Side-chain changes in an antibody Fv against a tetratricopeptide repeat protein

The target, a tetratricopeptide repeat protein from Bacillota: MMDNKPMKAIANFETCYQIALKNGQYDRAIFVLKQLNELYLDHGLQNKLKKVKELQENFYKMSYANQIIEDIGLKLN

The starting antibody Fv: VH: EVQLVQSGAEVKKPGASVKVSCKASGYTITDHMMHWVRQAPGQGLEWIGGINVGRGVTIYRRKFQGRVTMTADTSTSTVYMELSSLRSEDTAVYYCARISQDKYDYWGQGTLVTVSS VL: DVQVTQSPSSLSASVGDRVTITCRSSQSLIDIFSDNDLSWYLHKPGKAPQLLIYEASKRASGVPDRFSGSGSGTDFTLTISSLQPEDFATYYCMQADKYPFTFGQGTKVEIK

Predicted starting complex, target first:
Amino acid sequence: MMDNKPMKAIANFETCYQIALKNGQYDRAIFVLKQLNELYLDHGLQNKLKKVKELQENFYKMSYANQIIEDIGLKLN
Amino acid sequence: EVQLVQSGAEVKKPGASVKVSCKASGYTITDHMMHWVRQAPGQGLEWIGGINVGRGVTIYRRKFQGRVTMTADTSTSTVYMELSSLRSEDTAVYYCARISQDKYDYWGQGTLVTVSS
Amino acid sequence: DVQVTQSPSSLSASVGDRVTITCRSSQSLIDIFSDNDLSWYLHKPGKAPQLLIYEASKRASGVPDRFSGSGSGTDFTLTISSLQPEDFATYYCMQADKYPFTFGQGTKVEIK
């Protein structure tokens, strides 16, 4: 039971990520990606680790773009 | 050039243990996880588990949990797999394989372990 | 555990033949990054296995162009466009989406 914790943890967090995305829970999705980052690093899944970092960067870009649009809207009004 | 060189064939009795070595050259063993895969006579390939030497982490397939131990010696660039409480069904060729991004890019030559009474 | 099943279990072919081997997974192998975590290996008796294809369709370094992979999700195919004498071997697919990593049962390609 205890011996399978890493295998179950990865699968559970990957499922949690997909559910968070489906429900629009982006704060939760970002939190889950942080957990996956450590699990992928620990278990030598370096291609997935690289992709997690790319997803995190995309979330940051979206947040930054939304802030700029909001700032432009306030100035024009 | 990456090479994985394994220790020689072993003949064991049921209940004994075997420790197979895998000496790596051409890369730093703390940079990649090493997995172990076996093939019993007339059977397909079966994943046993792996060791992340750099992070000090192991993962074992459930059926081997409690019987398998994977260790490493960075000073000799060697990874070890020890399988205890041997049974006749553990007779197989055992391979070490370097994992890189979801694939096994380099394999050892294999070590035949024969378990017979 | 994710099961992968190969078809056929064996086949006989001549040099120059086009050979197709299929691999079916019990669940989708598309990871959360939209990659298919499936690889193909060639194995000859007395030799170490050799990587042919990774991520369903990407050819490993040094692997001849006659080897190609295709498919997505649960259904995958390895194709050898023109079989050569050195290609008579057993072929395995492997999923690496979830631990434990699992192999197909193998497809033996024999000379006719």

The site centers on target residues 38 to 55, where a short loop, Gly44 and Leu45, links an acidic helical stretch (Glu38, Asp42) to a basic one (Lys48, Lys51). Target Met7, Glu14 and Tyr17 extend this surface. Binder residues are marked HC or LC for heavy or light chain, and unmarked residues belong to the target. Numbering is sequential along each chain. All structures and outcomes are computed, and none comes from an assay.

The first design combines HC Arg55Asn and LC Asp97Pro, and it ranks lower than the start. HC Arg55 forms salt bridges with Glu38 and Asp42, and LC Asp97 forms one with Lys48. Neutral replacements cannot keep these charge pairs, but the new complex is too uncertain to interpret, and neither change can be blamed alone. Both are dropped.

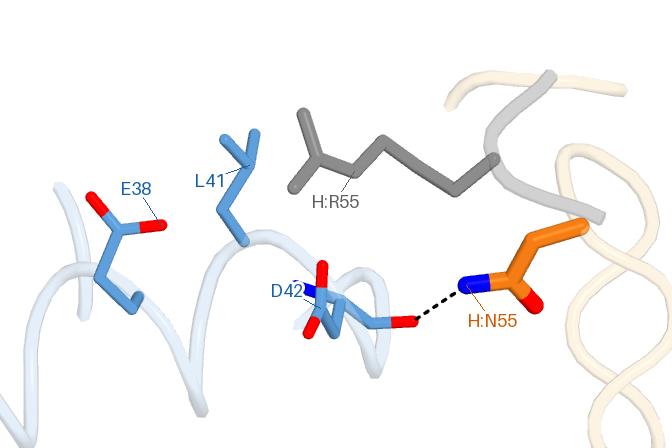
HC Arg55Asn, with the old side chain in gray, the new one in orange, and target Glu38, Leu41 and Asp42 in blue. Throughout, dashed lines are the polar contacts of just the one model drawn; the text counts only contacts that most of the models share.

With LC Pro100Thr, predicted affinity is much higher. Proline only grazes Met7, whereas threonine rests against it. Elsewhere, HC Asp102 gains hydrogen bonds to the backbone of Asn47 and Lys48, and LC Asp31 gains a salt bridge to Lys48, while LC Asp97 loses its backbone hydrogen bond to that lysine. Removing the rigid proline may let the neighboring loops settle differently. This becomes the best design so far.

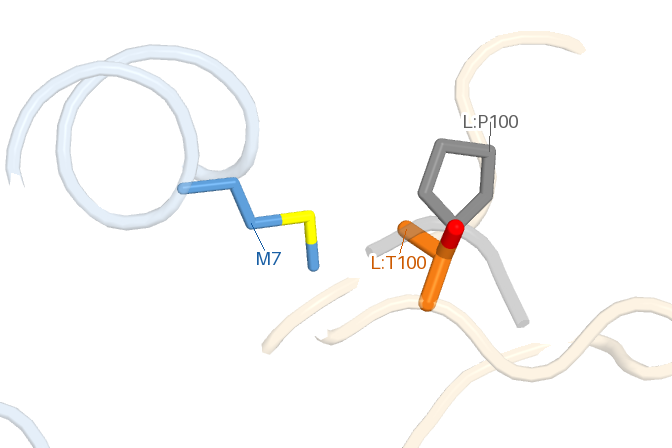
LC Pro100Thr beside target Met7.

Adding HC His32Asn and HC Ile99Leu is computed to be favorable. HC residue 32 hardly reaches Gln46 in either form. The leucine keeps isoleucine's light contact with Gly44 and Gln46 and also brushes His43 and Leu45, while LC Lys98 now meets Ala11. A better fit around the target loop is plausible, though such faint contacts explain little. Both changes are carried forward.

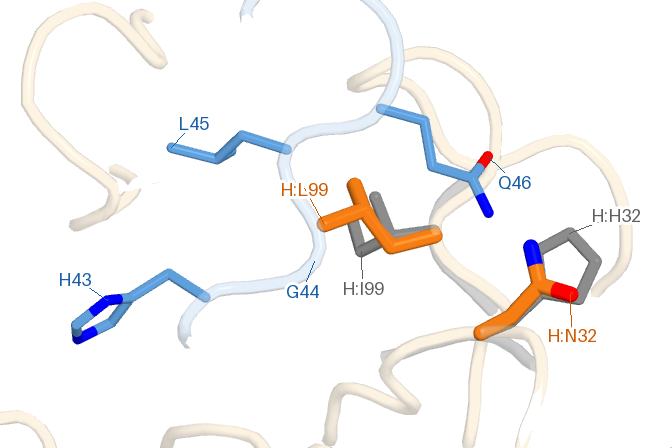
HC Ile99Leu and HC His32Asn with target His43, Gly44, Leu45 and Gln46.

A design adding LC Ala96Ser and LC Tyr99Met outperforms the best design so far in silico. Serine, like alanine, scarcely contacts Lys48. Methionine retains tyrosine's contacts with Met7 and His43 and adds Pro6, Ile10 and Leu45, and HC Trp47 comes against Met7. A flexible side chain may suit this largely nonpolar patch, although the two changes are not separated here. Both are kept in the new best design so far.

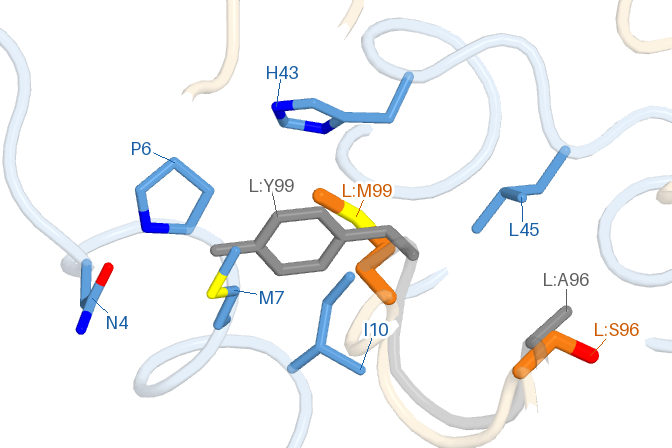
LC Tyr99Met and LC Ala96Ser with target Pro6, Met7, Ile10, His43 and Leu45.

HC Asp102Gln ranks far lower. Aspartate hydrogen-bonds to the backbone of Gln46, Asn47 and Lys48. Glutamine still lies against Leu45 but bonds only to Asn47, and HC Gln101 loses its hydrogen bonds to Gln46. Backbone NH groups are exposed where a helix begins, so a short, negatively charged side chain probably serves as a cap here. The aspartate stays.

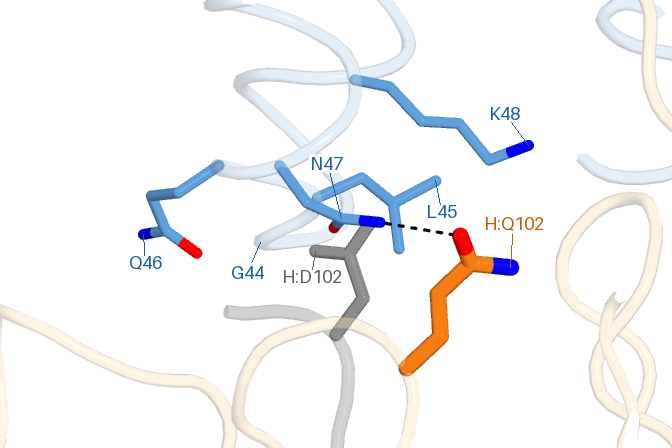
HC Asp102Gln beside target residues Gly44 to Lys48.

Pairing HC Asp102Gln with LC Met99Tyr is computed to be strongly unfavorable. Glutamine now bonds to Asn47 and Lys48, without reproducing aspartate's hold on the backbone. Tyrosine gives up Pro6 and His43, reaches Lys48 and hydrogen-bonds to Glu14. Since glutamine alone causes a large drop, tyrosine's share is unclear. Neither is retained.

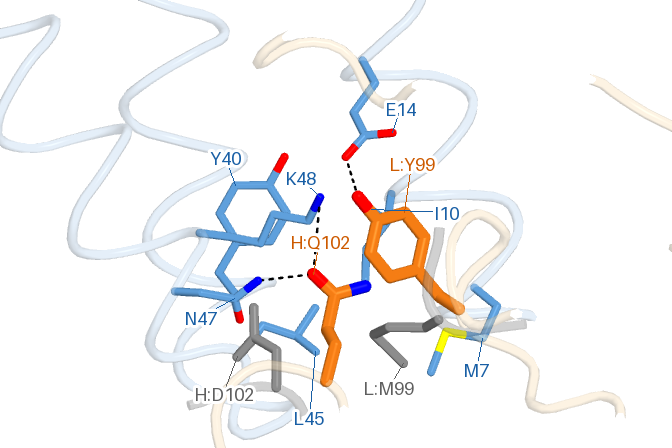
LC Met99Tyr and HC Asp102Gln with target Met7, Ile10, Glu14, Leu45, Asn47 and Lys48.

For HC Asp102Ser with LC Phe33Asp, predicted affinity is much lower. LC Phe33 normally nestles among Tyr40, Lys48, Lys51, Val52 and Leu55. The variant cannot be placed reliably on the target, so any explanation rests on the old contacts: aspartate is likely a poor substitute for a ring on that surface, and serine lacks the helix cap's charge. Both changes are discarded.

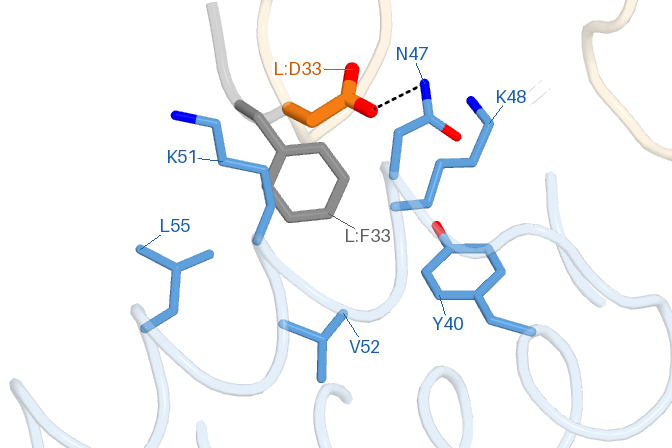
LC Phe33Asp with target Tyr40, Lys48, Lys51, Val52 and Leu55.

The design carrying HC Met33His and LC Met99Asn underperforms by a wide margin in silico. HC residue 33 trades His43 and Gly44 for Leu45, and LC residue 99 exchanges its nonpolar contacts for a hydrogen bond to Lys48. The binder also shifts on the target. Making both side chains more polar may unseat it from the loop, but their effects cannot be separated. Both methionines stay.

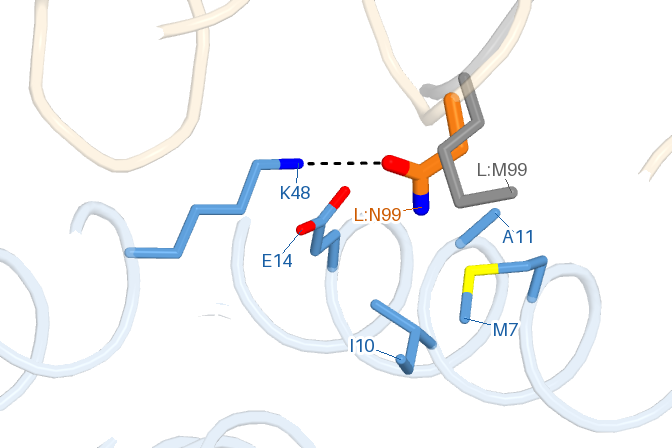
LC Met99Asn with target Met7, Ile10, Ala11, Glu14 and Lys48, the old binder overlaid on the new pose.

LC Ile32Trp is computed to be highly unfavorable. Isoleucine lies against Glu14, Tyr17 and Gln18. Tryptophan leaves Gln18 and reaches Leu33, Leu36 and Leu55, but HC Trp47 and HC Ile59 lose Met7, and HC Gln65 loses Asp3. The bulky ring may gain local contact at the expense of the wider fit, and isoleucine is kept.

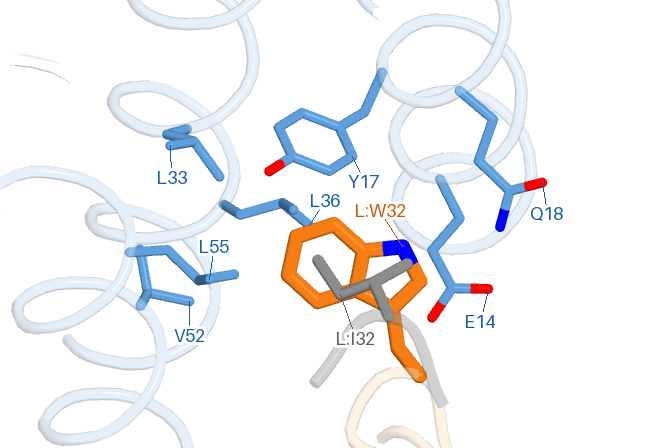
LC Ile32Trp among target Glu14, Tyr17, Gln18, Leu33, Leu36 and Leu55.

LC Met99His leaves predicted affinity essentially unchanged. Histidine settles against Ala11 in place of methionine's broad patch. HC Gln65 moves from Asp3 to a hydrogen bond with Asn4, and HC Arg62 approaches the like-charged Lys8. The contacts do not readily explain the tie, which suggests that methionine's packing is not essential. The best design so far stands.

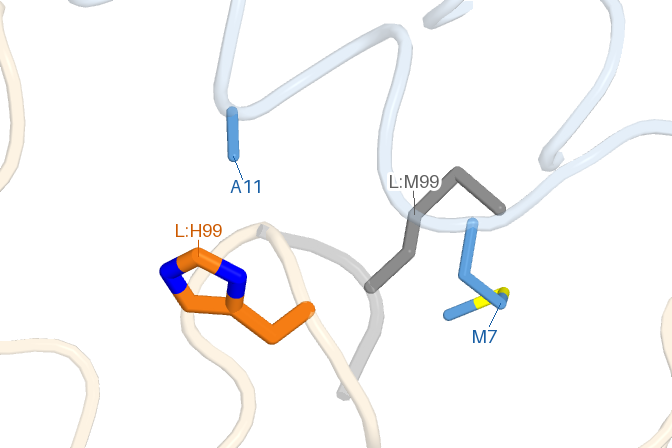
LC Met99His near target Met7 and Ala11, the old binder overlaid on the new pose.

Together, HC Asn32Tyr and HC Asp102Glu rank much lower. Tyrosine makes fuller contact with Gln46 than asparagine does. Glutamate keeps the charge and the bonds to the backbone of Gln46 and Asn47 but misses Lys48, and LC Glu55 loses its salt bridge to Lys51. The longer acid may fit the helix end poorly, though tyrosine could also contribute. Neither is adopted.

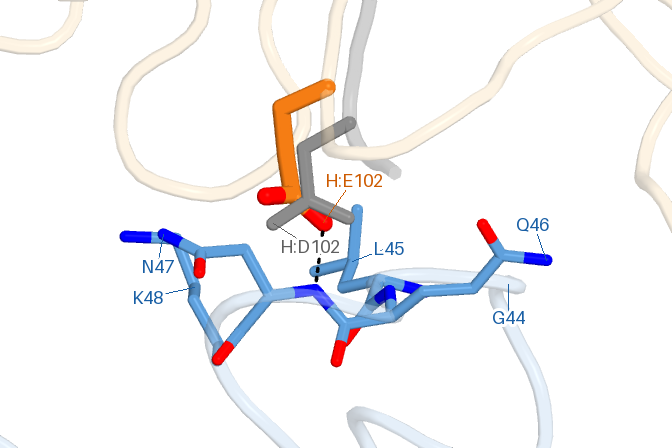
HC Asp102Glu beside target residues Gly44 to Lys48.

Combining HC Asp102Ile and LC Lys98Gly gives far lower predicted affinity. Isoleucine touches Leu45 and Lys48, but its side chain cannot form hydrogen bonds. Glycine gives up lysine's salt bridge to Glu14 and its close packing against Ile10 and Ala11. The result again fits a lost helix cap, without isolating it, and the pair is dropped.

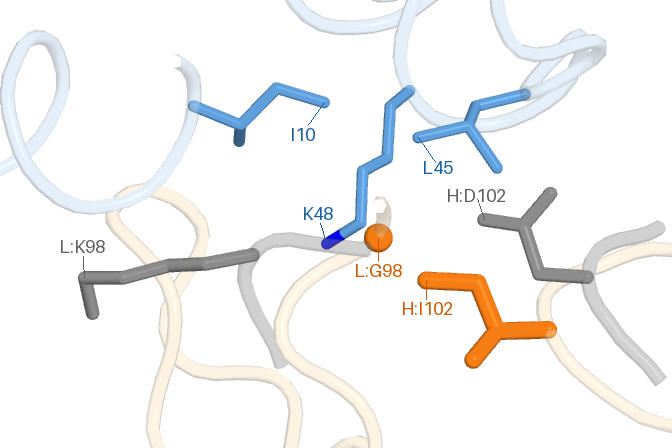
HC Asp102Ile and LC Lys98Gly with target Ile10, Leu45 and Lys48, the old binder overlaid on the new pose.

LC Asp37Asn plus LC Asp97Glu underperforms in silico. At LC position 37, a salt bridge to Lys48 becomes a hydrogen bond. The glutamate gains its own bridge to Lys48 but, like the aspartate it replaces, sits near the negative Glu14. Contacts from HC Trp47 to Met7 and HC Gln101 to Gln46 are also lost. Where an acid sits around Lys48 may therefore matter, and both aspartates remain.

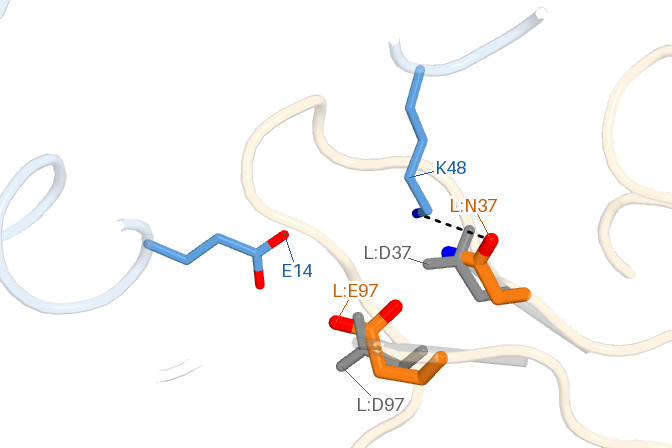
LC Asp97Glu and LC Asp37Asn with target Glu14 and Lys48.

A design with HC Asn32His and LC Lys98Glu ranks about level with the best design so far. Histidine gains a hydrogen bond to Gln46. Glutamate loses the salt bridge to Glu14, yet stays against Ile10 and Ala11 and bonds to the Ala11 backbone. Either that bridge matters little or the new bonds offset its loss. The changes are not carried forward.

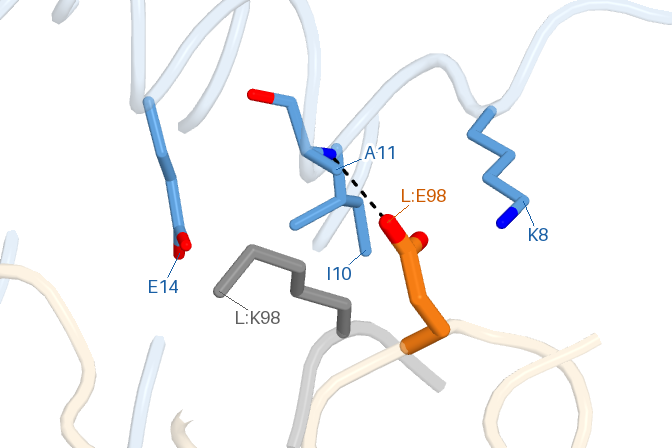
LC Lys98Glu with target Lys8, Ile10, Ala11 and Glu14.

Predicted affinity is lower with LC Asp31Trp. A salt bridge to Lys48 gives way to packing against Glu14, and HC Trp47 and HC Ile59 lose Met7. The missing charge and the added bulk could both contribute, and aspartate is retained.

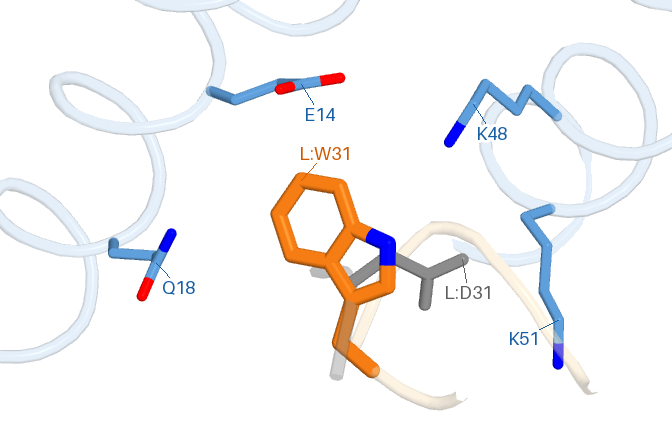
LC Asp31Trp with target Glu14, Gln18, Lys48 and Lys51.

The best design overall carries HC His32Asn, HC Ile99Leu, LC Ala96Ser, LC Tyr99Met and LC Pro100Thr. It ranks far higher than the start, and its interface is predicted with moderate confidence.

Its sequence: VH: EVQLVQSGAEVKKPGASVKVSCKASGYTITDNMMHWVRQAPGQGLEWIGGINVGRGVTIYRRKFQGRVTMTADTSTSTVYMELSSLRSEDTAVYYCARLSQDKYDYWGQGTLVTVSS VL: DVQVTQSPSSLSASVGDRVTITCRSSQSLIDIFSDNDLSWYLHKPGKAPQLLIYEASKRASGVPDRFSGSGSGTDFTLTISSLQPEDFATYYCMQSDKMTFTFGQGTKVEIK

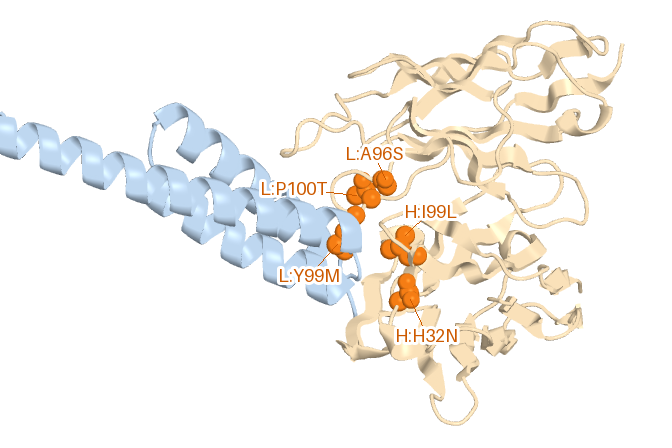
The final complex, with the target in pale blue, the binder in pale orange, and side chains that differ from the start as orange spheres.

Against this target, the predictions favor a short acid, HC Asp102, at the backbone of Gln46 to Lys48, and threonine over proline at LC position 100 beside Met7. They also favor matched charges, with LC Asp31 and LC Asp37 at Lys48, LC Asp35 and LC Glu55 at Lys51, and HC Arg55 at Glu38 and Asp42. Nonpolar packing comes from LC Phe33, LC Ile32 and HC Met33. Support for several of these positions comes only from paired changes or modelled contacts.

There appears to be more latitude at LC position 99, which accepts methionine or histidine, and perhaps at LC position 98, given a long side chain against Ile10 and Ala11. The predictions argue against replacing HC Asp102, putting tryptophan at LC position 31 or 32, and, less certainly, making HC Met33 or LC Phe33 polar.